Student: The target is a pyridoxamine 5'-phosphate oxidase family protein from Bacteroidota, with this sequence: MIKNLNTDGCLKLLGENYIGRLGFVSGQSPCVIPITYFHDAEEKCIISYSFIGHKLESMRRFPAVSLQVDNIADVHHWQSVLIQGRFEELKGSTAKKYLHKFAQGVQKIIEDRKDGNPKSISDFSANITGKEAPVAYLIRINNISGKYRESK

The starting design is a 92-residue minibinder: SEREELFDLLDRAGSMSEEEKRDLARRIKDFLKRYDISPGEFLARYREARGIDSPLSALFFILLWFGFKLAEEGDDEDFVDFFLLYVDFLRQ

Folding the sequences together gives this model.
Amino acid sequence: MIKNLNTDGCLKLLGENYIGRLGFVSGQSPCVIPITYFHDAEEKCIISYSFIGHKLESMRRFPAVSLQVDNIADVHHWQSVLIQGRFEELKGSTAKKYLHKFAQGVQKIIEDRKDGNPKSISDFSANITGKEAPVAYLIRINNISGKYRESK
Amino acid sequence: SEREELFDLLDRAGSMSEEEKRDLARRIKDFLKRYDISPGEFLARYREARGIDSPLSALFFILLWFGFKLAEEGDDEDFVDFFLLYVDFLRQ
């Protein structure tokens, strides 16, 4: 039976992971891509970064975004959380503050996972060899909801 | 070359004292500024030269790049702080 995750279950799933699926609008089309993130529960936001390009320009133009995070063992055993929120670009000392939280938070999650080494962080992080610096951003969380399924 | 010397020092950074790591970070920052080299380009060359293909090192490359950009705005300690995180990651 599919049930709603309560608030604590949603926050736990968000806090144990650092890869999610970012939803944004490009013109008239919904787009979904993987990103590396950190959930700052105290500030009620998601911290991430983006290289300059189509994704960043789309979010600057239309800042309503979503993030989906899951754990799926099989069709009978899974959890999924959806965040709906608003893109906010960071600059200066504010960017420094949140980037420290991001780095330390993701490092801690990885250290706590004995077998966790996601294969796709670099594949999803855009071009790191370019001359243009990436942009730090937040997703200000407007809503968190989740579903799960478990079977005997 | 100076670049290759810095790469050799990075290979040993995990065994350095904190003061030695800070000095290395400042040397790298000064080298990058002197030759107008982005931190991303520098670290990509290092990864290539050492056969490093870890996805996590790419994340910390990006964080070091942010530290370099923040230091251009007036505080060299930002770059050093992010460099120390990168070196701690390399020990793992």

How does it sit on the target?

Tutor: The structures and binding effects here are all computed, not measured. The binder mainly uses its fourth and fifth helices. On the fourth, L59 lies against target Y49, F102 and V106, F66 nestles among target Y49, L99 and P134 to A136, and W65 follows the target loop from I128 to P134. On the fifth, F82 covers target L99 and H100, and D78 forms a salt bridge with target K96.

Student: Let's call the best design so far the reference. The first variant changes F to S at position 61, I to V at position 62 and F to M at position 66. The old residues touch target I128, target Y49 and F51, and that pocket by L99, respectively. Any binding benefit?

Tutor: Yes, a large predicted benefit, so this becomes the reference. S61 has no lasting contact, V62 keeps both partners, and M66 keeps all but target A136. Binder Y86 and F89 now reach target A103 and Q107. Smaller side chains may let the helices settle differently, but no single replacement can take the credit.

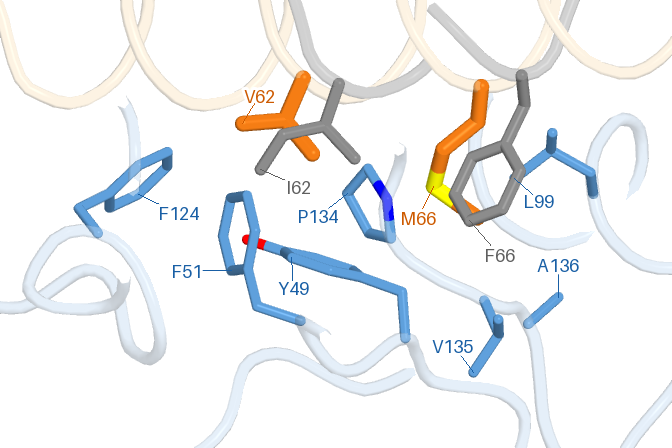
F to M at position 66 and I to V at position 62, with old side chains gray, new ones orange, and target residues, including Y49, F51 and L99, blue. Only one of the repeated predictions is pictured each time, with dashes for its possible hydrogen bonds; only those that persist from model to model count as bonds in the text.

Student: Give me a call on L to V at position 59 with Q to V at position 92: keep, cut, or indifferent? L59 now touches target T36, Y49 and I121, while Q92 grazes target G116.

Tutor: Cut; predicted binding worsens. V59 only brushes target T36 and Y49, and V92 has no stable partner. Valine is probably too short at 59.

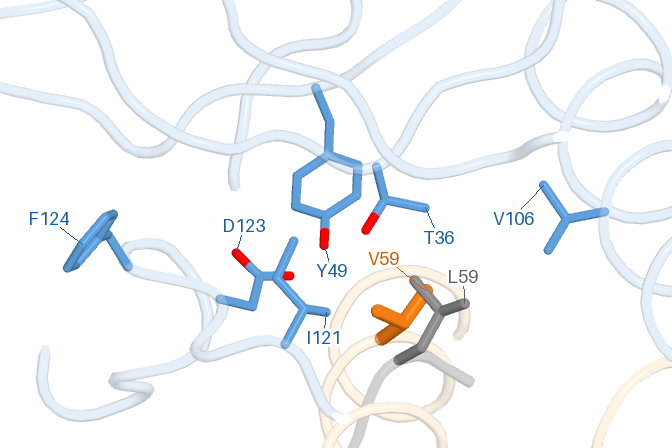
L to V at position 59, near target T36, Y49 and I121.

Student: Next come L to F at position 56, W to F at position 65 and M to F at position 66. L56 touches target P118, W65 covers target F51 and E132 to P134, and M66 occupies its pocket. True or false: this binds less well than the reference.

Tutor: True, far less well in the prediction. F56 meets target Y18 and I110, F65 trades target F51 for K131, and F66 adds target A136. Binder Y86 and F89 lose their hold on target A103 and Q107. The rings may shift the binder, though which is responsible is unclear.

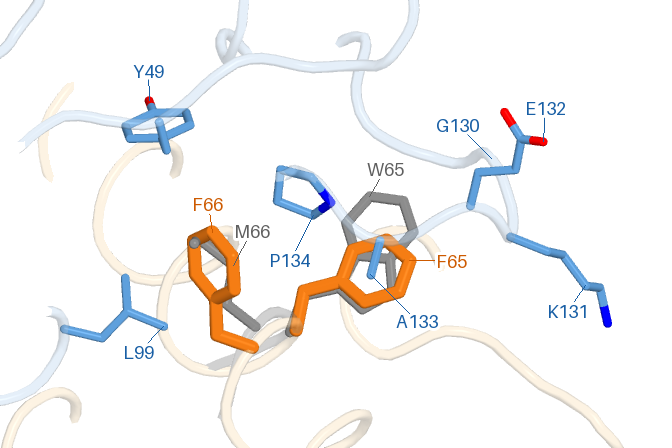
W to F at position 65 and M to F at position 66, near target Y49, L99 and P134.

Student: Any benefit from L to M at position 56, D to S at position 78 and L to A at position 85? L56 touches target P118, D78 pairs with target K96, and L85 skims target H100, Q104 and Q107.

Tutor: None. It's a large predicted liability, with no reliable placement of the binder. Serine cannot keep the salt bridge, which may contribute.

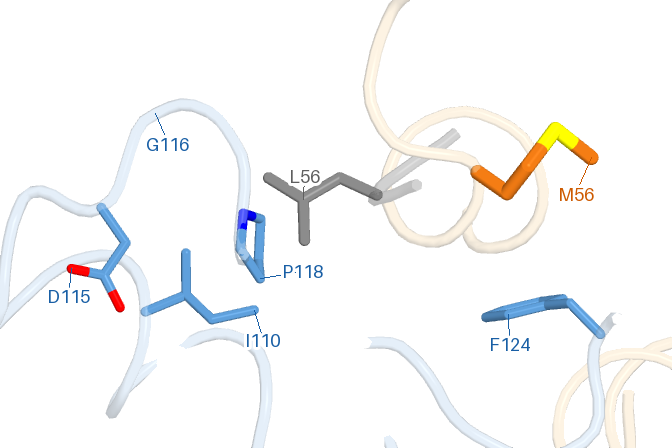
L to M at position 56, laid onto the reference's pose, near target I110 and P118.

Student: Keep or cut S to Y at position 38, S to G at position 54 and M to S at position 66? S38 has no regular partner, S54 hydrogen-bonds to target N117, and M66 touches target Y49, L99, P134 and V135.

Tutor: Cut; modelled binding worsens sharply, and the pose is uncertain. Small, polar serine plausibly leaves the greasy pocket at 66 unfilled, though the loop replacements may matter too.

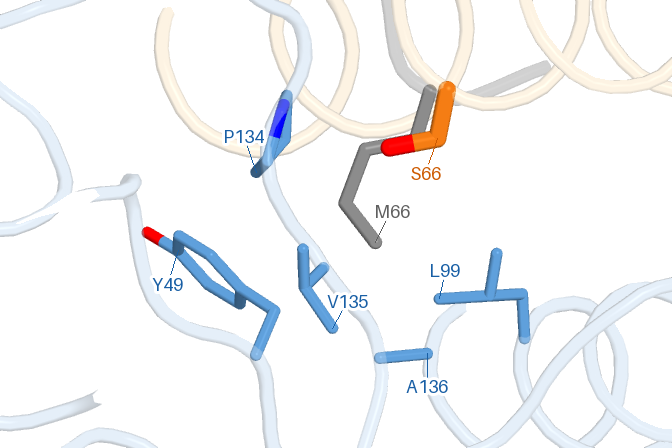
M to S at position 66, near target Y49, L99 and P134.

Student: Take L to H at position 59 and D to E at position 78. L59 rests on target T36, Y49 and I121, and D78 on target K96. True or false: binding falls below the reference.

Tutor: True, it's expected to bind less well. E78 keeps the salt bridge, while H59 touches target F102, V106 and I121. A polar ring among those hydrophobic neighbours seems the likelier cost.

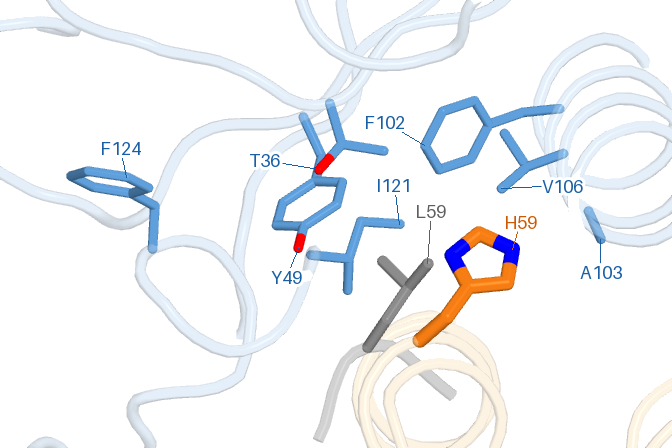
L to H at position 59, near target F102, V106 and I121.

Student: Any benefit from L to H at position 56, beside target P118, with D to Q at position 78, the partner of target K96?

Tutor: None; the pair is a predicted liability. H56 hydrogen-bonds to target Y18 and touches target I110 and P118. Neutral Q78 still meets target K96, but losing the salt bridge may outweigh the new contacts.

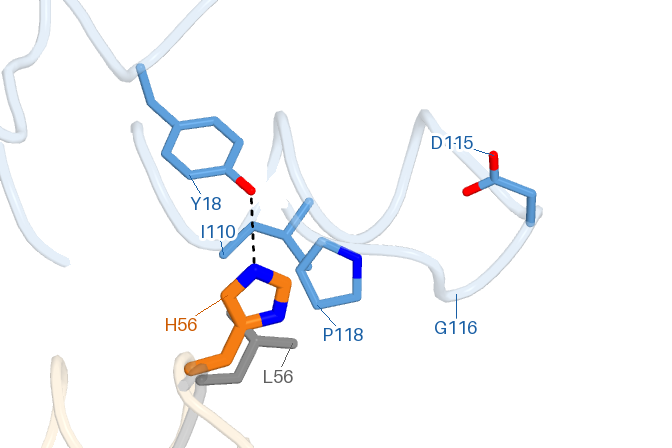
L to H at position 56, near target Y18, I110 and P118.

Student: Your call on M to Q at position 66 with F to Y at position 82? M66 sits among target Y49, L99, P134 and V135, and F82 on target L99 and H100.

Tutor: Cut; computed binding is far worse, with no dependable pose. Glutamine is about methionine's size, so I suspect its polarity, although the tyrosine may share the blame.

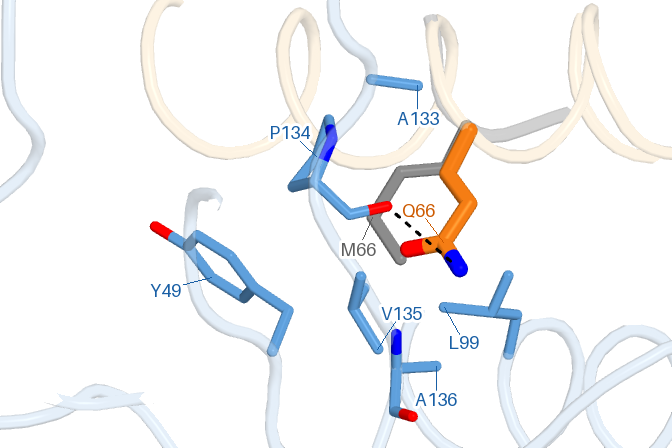
M to Q at position 66, near target Y49, L99 and V135.

Student: Now D to G at position 36, which has no stable contact, and L to K at position 59, against target T36, Y49 and I121. True or false: this no longer matches the reference.

Tutor: True, predicted binding is much weaker. G36 stays clear of the target, and K59 retains only target T36. A charge probably suits this largely nonpolar patch poorly.

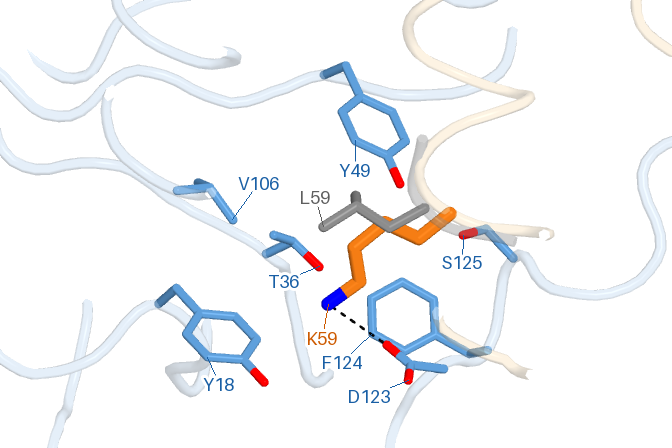
L to K at position 59, near target T36, Y49 and V106.

Student: Is there any gain from L to N at position 56, by target P118, with F to Y at position 82, on target L99 and H100?

Tutor: No, a modelled loss. N56 touches target I110. Y82 hydrogen-bonds to the backbone of target K96 and keeps L99 but leaves H100, while binder V62 loses target F51. The new bond may not repay the lost packing.

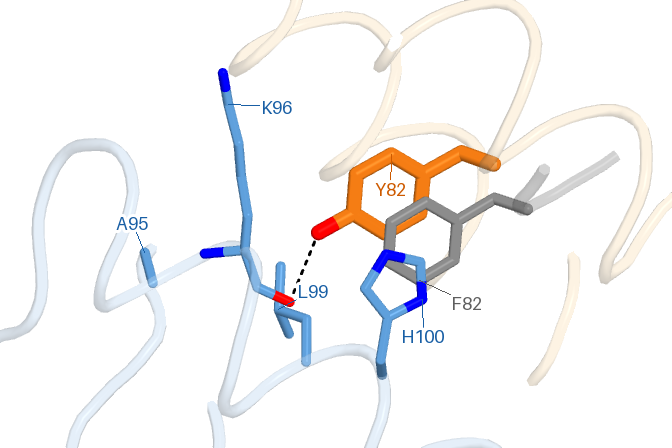
F to Y at position 82, near target K96, L99 and H100.

Student: Keep, cut, or indifferent: F to L at position 60 with F to M at position 82? F60 grazes target Q107, and F82 covers target L99 and H100.

Tutor: Cut; predicted binding drops. L60 has no lasting contact, and although M82 keeps both partners, binder Y86 and F89 slip off target A103 and Q107. The original rings may help position the fifth helix.

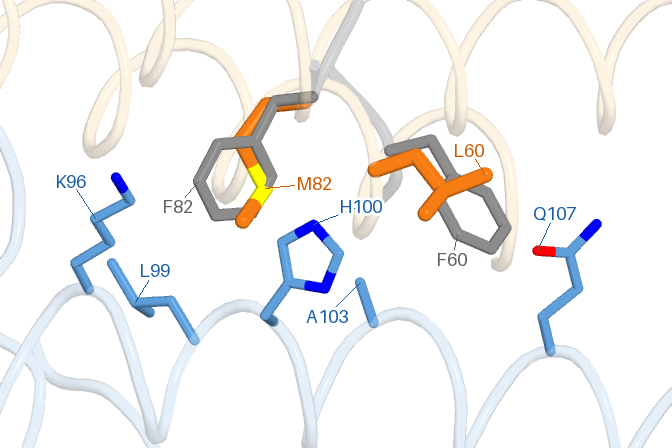
F to M at position 82 and F to L at position 60, near target L99, H100 and Q107.

Student: Consider L to V at position 59, F to V at position 82 and Y to H at position 86. The old residues touch the target's T36 patch, its L99 and H100, and its A103, respectively. True or false: binding suffers.

Tutor: True, and the predicted loss is large. V59 just brushes target F102, H86 just brushes target A103, and V82 loses regular contact. These smaller side chains probably cannot span the gap.

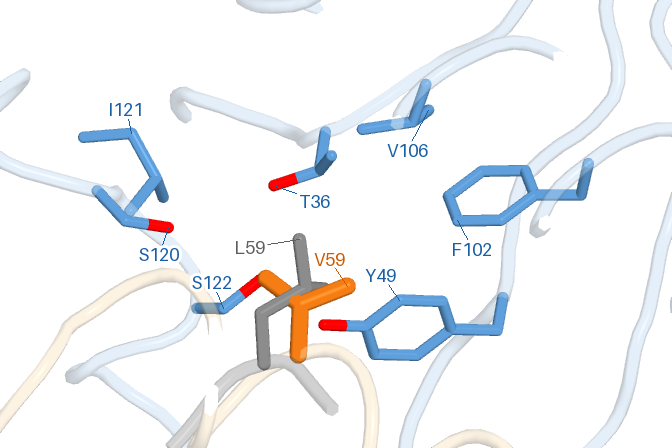
L to V at position 59, near target T36, Y49 and F102.

Student: Any benefit from L to T at position 56, next to target P118, with L to P at position 59, on target T36, Y49 and I121?

Tutor: None. It's a severe computed liability, without a trustworthy pose. Proline lacks the backbone hydrogen that a helix uses for bonding, so it may distort the fourth helix.

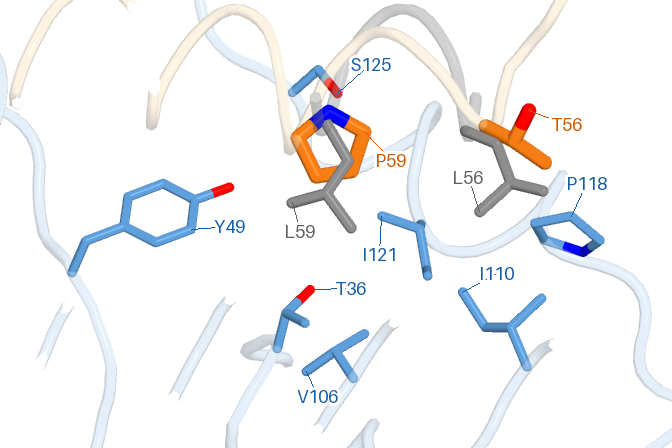
L to P at position 59 and L to T at position 56, near target T36, Y49 and P118.

Student: Give me a call on L to F at position 59 with L to F at position 70. L59 has those same partners, and L70 touches target A95 and K96.

Tutor: Keep; predicted binding improves, making this the reference. F59 reaches target T36, F102, A103 and V106, and F70 lies on target K96 and L99. Binder D75 gains a salt bridge to target K96, and binder Y86 a hydrogen bond to target H100. Larger nonpolar side chains probably fill the space along the target helix better, though their contributions aren't separated.

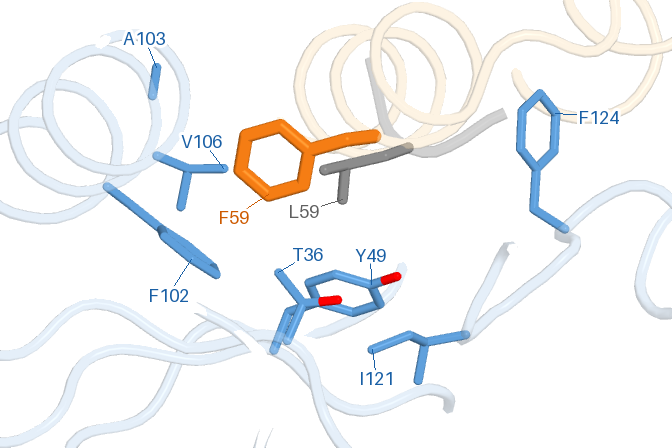
L to F at position 59, near target T36, F102, A103 and V106.

Student: Then S to T at position 38 and M to F at position 66. S38 now touches target K131, and M66 target Y49, L99 and P134. True or false: this binds less well than the reference.

Tutor: False; it's predicted to bind better and becomes the reference. T38 stays on target K131, F66 adds target V135 and A136, and binder K69 hydrogen-bonds to the backbone of target P134. The ring seems to fill the pocket more fully. It also appears in an earlier, much poorer variant, so the accompanying residues probably matter.

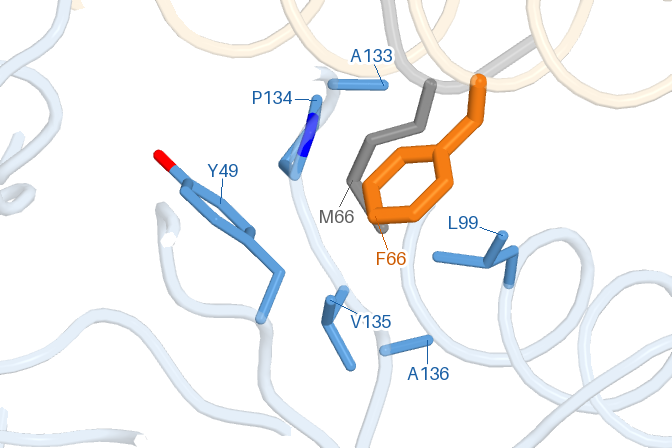
M to F at position 66, near target Y49, L99, V135 and A136.

Student: Any benefit from P to A at position 55, L to I at position 56 and F to L at position 59? P55 grazes target S120, L56 touches target I110, and F59 spans target T36, Y49, F102, A103 and V106.

Tutor: None; it's a large predicted liability. A55 meets target S122 and I56 keeps target I110, but L59 misses target A103 and V106, and binder Y86 loses target H100. Removing the ring at 59 is a plausible cause.

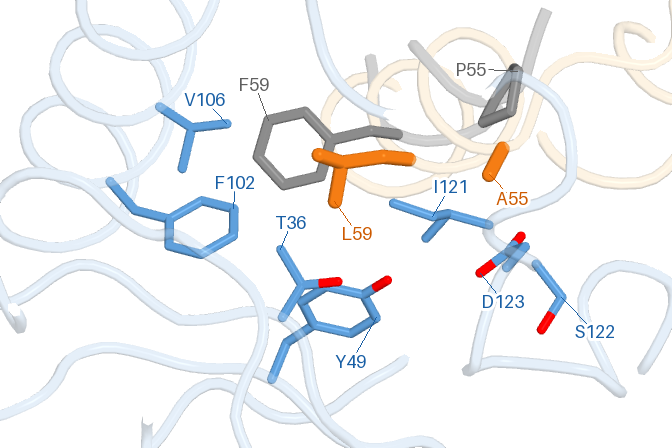
F to L at position 59 and P to A at position 55, near target F102, V106 and S122.

Student: Which design comes out best?

Tutor: The current reference, predicted to bind far better than the start. It carries T38, F59, S61, V62 and F70, with the original F66 restored: SEREELFDLLDRAGSMSEEEKRDLARRIKDFLKRYDITPGEFLARYREARGIDSPLSAFFSVLLWFGFKFAEEGDDEDFVDFFLLYVDFLRQ

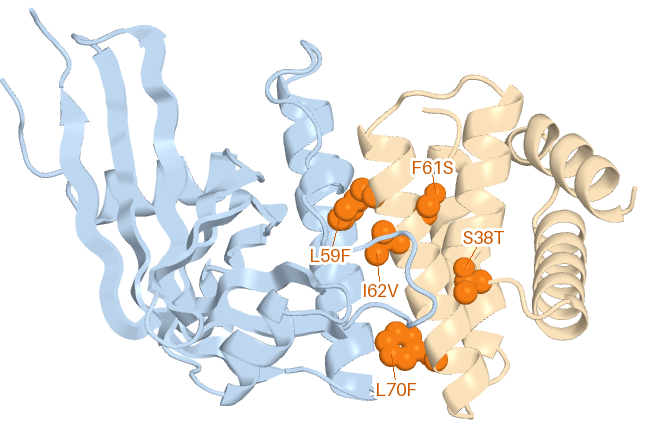
The whole final complex, with the target pale blue, the binder pale orange, and side chains that differ from the start as orange spheres.

Student: So what does this target want from a binder?

Tutor: Since the replacements come in groups, each preference is an inference. The predictions favor large nonpolar side chains on the binder's fourth helix: F59 against target F102 to V106, F66 among target Y49, L99 and P134, F70 by target K96 and L99, and W65 along the target loop. Small residues are accommodated at 61 and 62. On the fifth helix, they favor an acid at 78 facing target K96, with F82 and Y86 around target H100. They disfavor short, polar or charged residues or proline at 59, polar residues at 66, replacing the phenylalanine at 82, and losing the charge at 78.